The target is a GNAT family acetyltransferase from Bacillota, possibly just one domain of it.

Target sequence: MNELFIPTLHTFAMNNLFTGSCGAFRFRAEPKVVMATPKEVDFAQSTIVAEFWHGPFCYEKSEMEGKEIFPMTEEGRLAMKAWLESKV

Starting nanobody, numbered sequentially along the chain: QVQLQESGGGLVQPGGSLRLSCAASGSISSKVVYGWYRQAPGKQREPVAISFSDGGTYYAEPVKGRFTISRDNAQNKVYLQMNSLKPEDTAVYYCWLYEINVRELSWGQGTQVTVSS

Every structure and outcome here is computed, so above and below refer to predicted interface quality, never to measured binding.

The first variant swaps W96F and I100F in the nanobody's CDR3, and it scores far below the starting design. Originally W96 rests against the target's P71 and I100 against its E68. With a smaller ring at one position and a bulkier side chain at the other, the model cannot place the nanobody reliably. Either swap could be responsible.

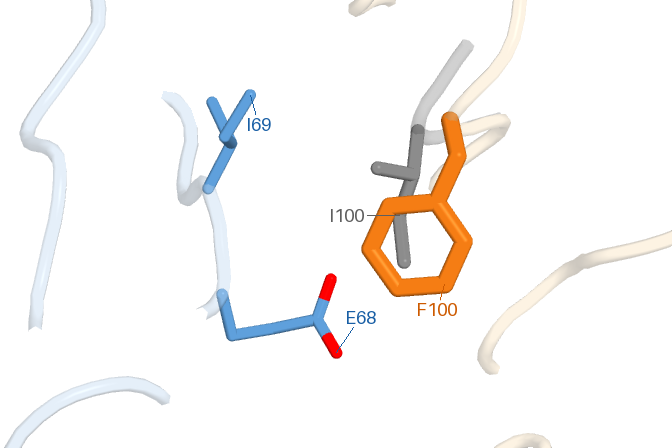
I100F overlaid on the earlier pose near target E68 and I69, with the old side chain gray, the new one orange and target residues blue. Throughout, dashed lines are the polar contacts of just the one model drawn; the text counts only contacts that most of the models share.

I50H in CDR2 with Y98H in CDR3 also lands far below the start. I50 covers the target's A79 and Y98 lies against its F70 and P71, while the variant has no dependable docking position. Histidine's polar ring is plausibly a poor partner for these nonpolar surfaces.

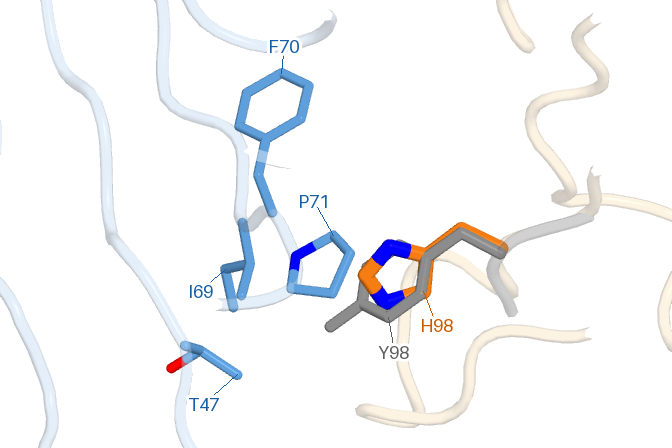
Y98H on the earlier pose, beside target T47, I69, F70 and P71.

On its own, Y98N scores far below the starting design. The tyrosine's contact with target F70 and P71 gives way to an uncertain pose. Asparagine is short and polar, so I infer that this patch needs a broad ring against it.

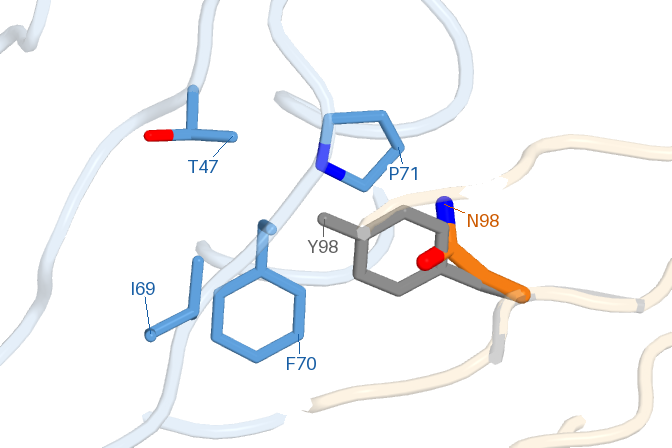
Y98N superimposed on the earlier pose, with target T47, I69, F70 and P71.

Pairing F52I with Y58F in CDR2 puts the variant far below the start. F52 normally sits on A82 and W83 of a target helix, and Y58 also meets A82. No trustworthy complex emerges after the swaps. Losing the ring beside the target's tryptophan may matter, but so might losing the tyrosine hydroxyl.

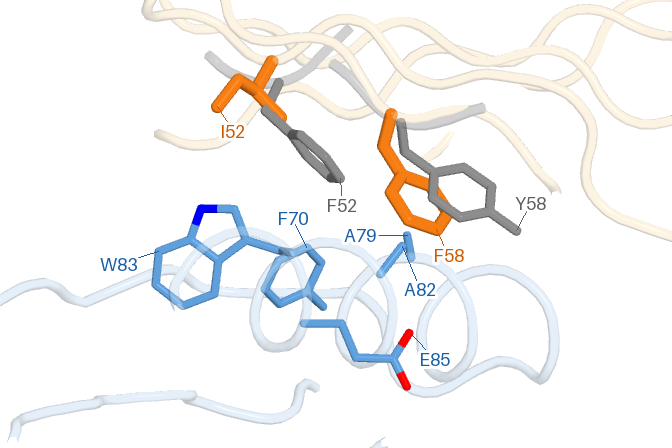
F52I and Y58F on the earlier pose, near target F70, A79, A82, W83 and E85.

Y58K with I100N scores far below the start too. Side chains that lean on target A82 and E68 become charged and polar, respectively, and the docking turns uncertain. Lost packing is a reasonable guess, without saying which site matters more.

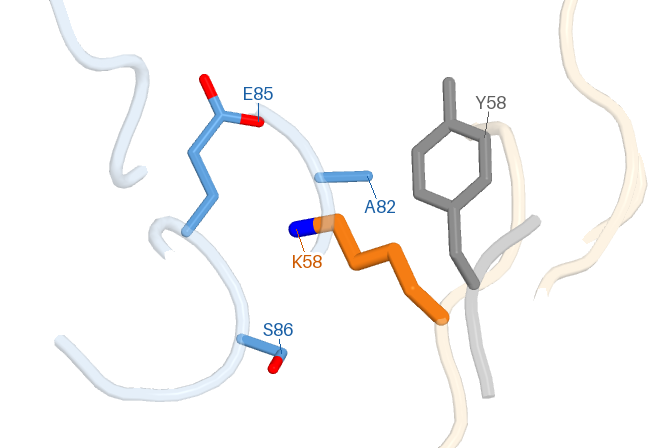
Y58K with target A82, E85 and S86.

The variant carrying S53V and Y98S comes in far below the starting design. Valine cannot make the hydrogen bond that CDR2's S53 gives target E68, and serine is too small to cover target F70 and P71 as tyrosine does. The model finds no convincing arrangement.

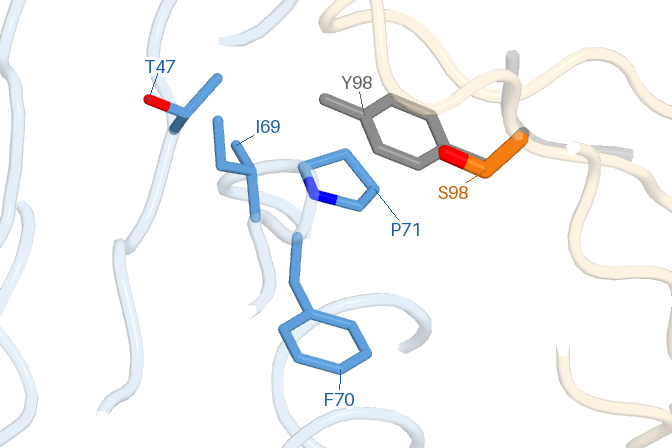
Y98S overlaid on the earlier pose, facing target T47, I69, F70 and P71.

K31L in CDR1 plus D54G in CDR2 scores far below the start. K31 forms a salt bridge with the target's E68, while D54 forms one with its K87 and hydrogen-bonds to its W83. The swaps remove both charges, and the nanobody's placement becomes unreliable.

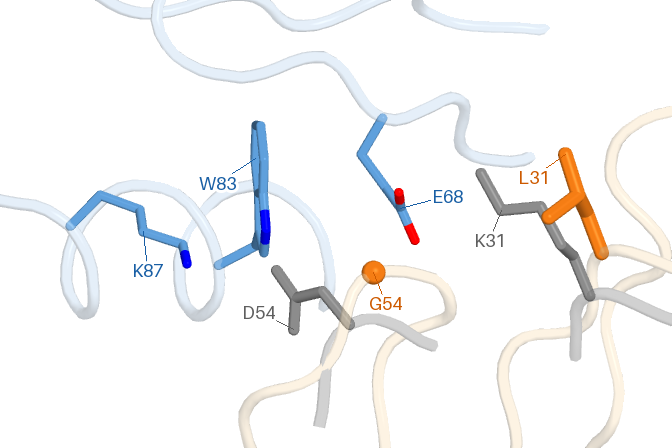
D54G and K31L with target E68, W83 and K87.

D54S alone is enough to fall far below the start, again without a credible pose. Serine can hydrogen-bond, but it is shorter than aspartate and neutral. That suggests the carboxylate linking target W83 and K87 is important.

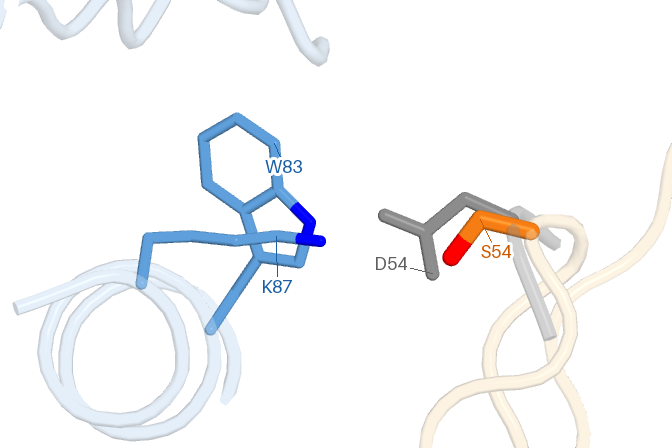
D54S on the earlier pose, next to target W83 and K87.

With D54E and Y58S, the result is far below the starting design. Glutamate keeps the charge that pairs with target K87 but holds it one carbon farther out, and serine gives up the ring on target A82. The pose is uncertain, and the double swap leaves open whether glutamate alone would be tolerated.

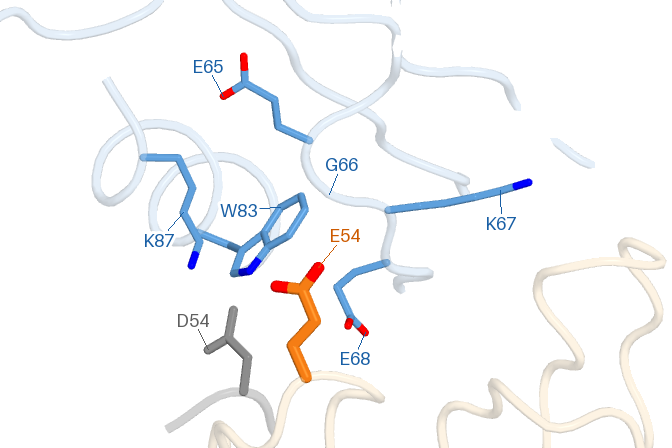
D54E amid target E65, G66, K67, E68, W83 and K87.

L105F in CDR3 scores far below the start. The leucine only grazes target P71 and T73, yet with phenylalanine the model loses confidence in the complex. Crowding is possible, but such light contacts don't explain the size of the drop.

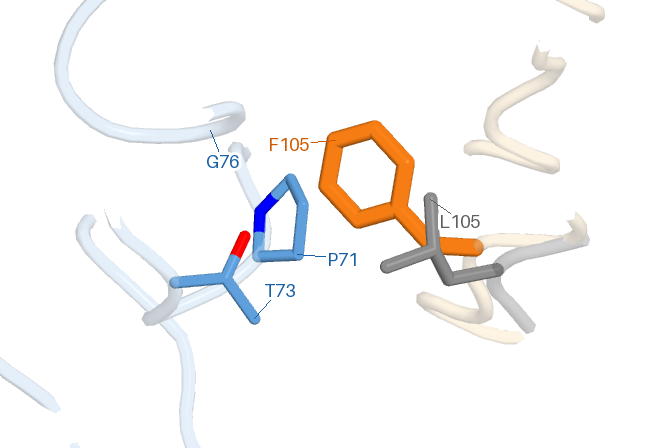
L105F laid over the earlier pose, near target P71, T73 and G76.

D54Y ends up far below the starting design. A large neutral ring replaces the acid that engages target W83 and K87, and no reliable pose remains. As with serine, the missing charge is a likely cause.

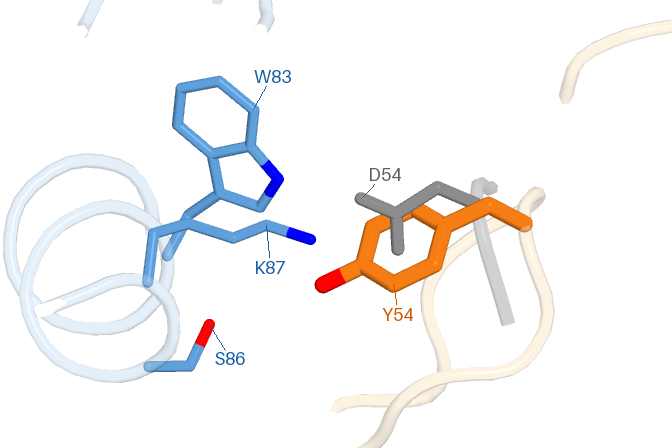
D54Y on the earlier pose, with target W83, S86 and K87.

S53R with G56S, both in CDR2, scores above the start. Where serine offers target E68 a hydrogen bond, arginine lies along it and forms a salt bridge. G56 has no steady contact, whereas S56 brushes target W83, S86 and K87. The nanobody's R103 also gains a hydrogen bond to the backbone of target Q45. The new charge pair is an appealing explanation, though neither swap is isolated. Both carry forward in the best design so far.

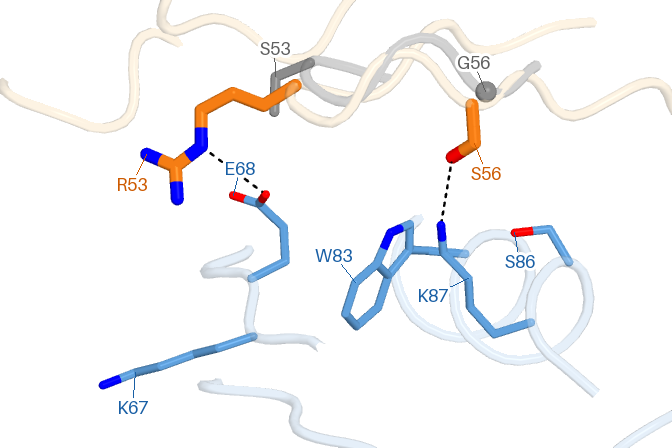
S53R and G56S with target K67, E68, W83, S86 and K87.

Adding S56K drops the variant far below the best design so far. Serine's light touch on target W83, S86 and K87 is replaced by an unsettled pose. A long, positive side chain may be repelled by K87, so S56 stays.

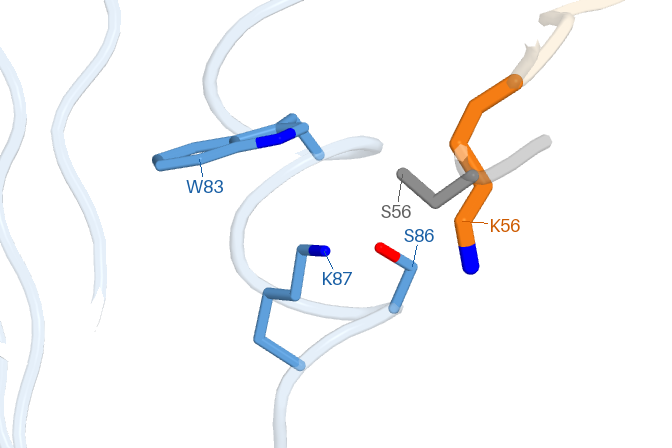
S56K beside target W83, S86 and K87.

V33I in CDR1 lifts the variant above the best design so far. Valine hardly reaches the target's E68, while isoleucine nestles against both E68 and F70. One extra carbon apparently fills a gap over this target strand, and the swap is kept.

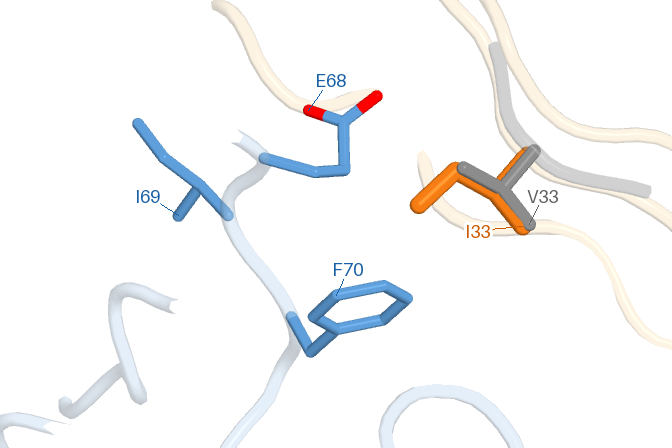
V33I with target E68, I69 and F70.

I33Y together with Y98S scores far below the best design so far. Y33 still meets target F70 but loses E68, and S98 loses F70 and only skims P71. The nanobody's I100 also leaves target I69, and its R103 lets go of target T47 and the Q45 backbone. A new ring at 33 does not appear to replace the one removed at 98.

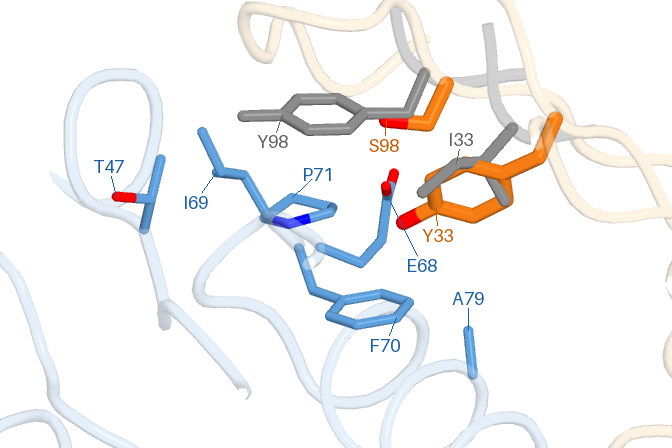
I33Y and Y98S among target T47, E68, I69, F70, P71 and A79.

Combining D54N with Y98F gives a result far below the best design so far. F98 keeps target F70 and P71 and adds I69. N54, despite its aspartate-like shape, loses the hydrogen bond to target W83 and the salt bridge to K87, which it now just brushes. I suspect the lost charge, given the other swaps at 54, but Y98F is not tested alone.

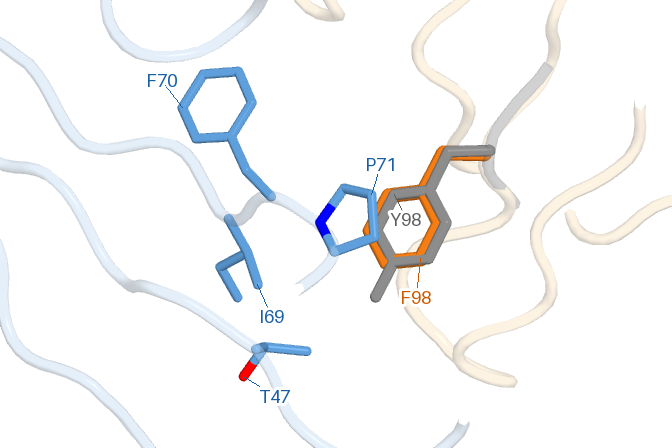
Y98F with target T47, I69, F70 and P71.

Y98W with I100P scores above the best design so far. Tryptophan extends the tyrosine's coverage of target F70 and P71 to T47 and I69, and hydrogen-bonds to the I69 backbone. Proline only lightly meets target E68 and I69, where isoleucine sat against I69. Elsewhere in the nanobody, L105 settles onto target P71, and R53 stops lying along target E68 but keeps the salt bridge. The larger ring and its NH probably help, though proline could also steady the loop. Both swaps are kept.

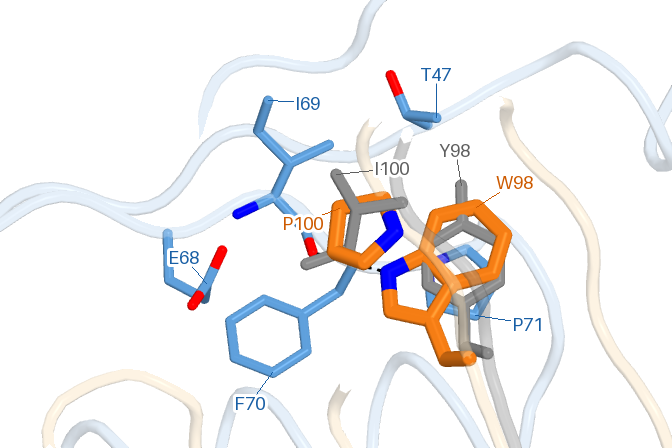
Y98W and I100P with target T47, E68, I69, F70 and P71.

D54W falls far below the best design so far. Tryptophan gives up both bonds to target W83 and K87 for a glancing contact with E68, and the nanobody's I33 loses target F70. Bulk again seems to be no substitute for the carboxylate.

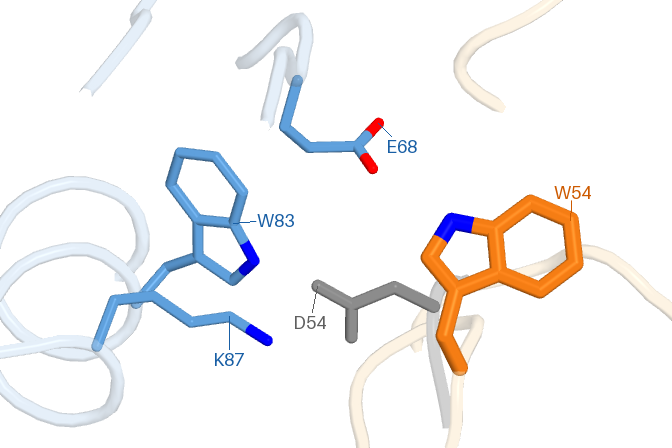
D54W near target E68, W83 and K87.

I50L with S56L scores below the best design so far. L50 covers target A79 just as isoleucine does. S56, which by now hydrogen-bonds to target K87, becomes a leucine resting against S86 and K87. Trading that bond for nonpolar contact may be the cost, although the changed branching at 50 could contribute.

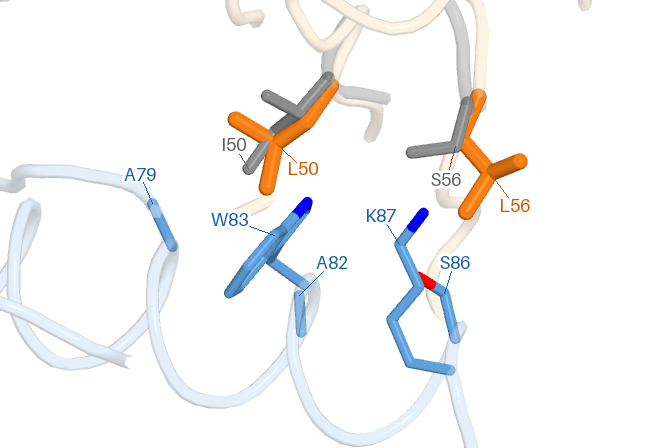
S56L and I50L with target A79, A82, W83, S86 and K87.

The best design overall carries V33I, S53R, G56S, Y98W and I100P. It scores far above the start, with a confidently predicted interface.

Final sequence: QVQLQESGGGLVQPGGSLRLSCAASGSISSKVIYGWYRQAPGKQREPVAISFRDGSTYYAEPVKGRFTISRDNAQNKVYLQMNSLKPEDTAVYYCWLWEPNVRELSWGQGTQVTVSS

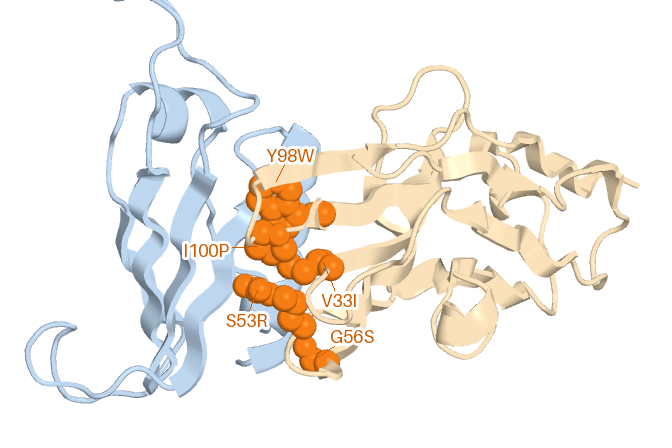
The whole final complex, with the target pale blue, the nanobody pale orange and the side chains that differ from the start as orange spheres.

For this target, the predictions favor nonpolar coverage of the strand around F70 and P71, with matched charges nearby. On the nanobody, that means a large aromatic at 98, with tryptophan also bonding to the target backbone, and isoleucine at 33, supported by W96 and L105. They favor aspartate at 54 for target W83 and K87, and arginine at 53 for target E68 alongside a small hydrogen-bonding serine at 56.

The modelled interface also uses the nanobody's I50, F52 and Y58 against the target helix at A79, A82 and W83, though these are only ever changed in pairs. Framework residues Y37, R45 and W107 surround target E75, and P47 meets target L78, all untested by swaps.

The predictions argue against small or polar replacements for the ring at 98, neutral residues at 54, lysine at 56 and phenylalanine at 105. Added size is favored where it extends an existing contact, and disfavored where it sacrifices the charge pair with target K87.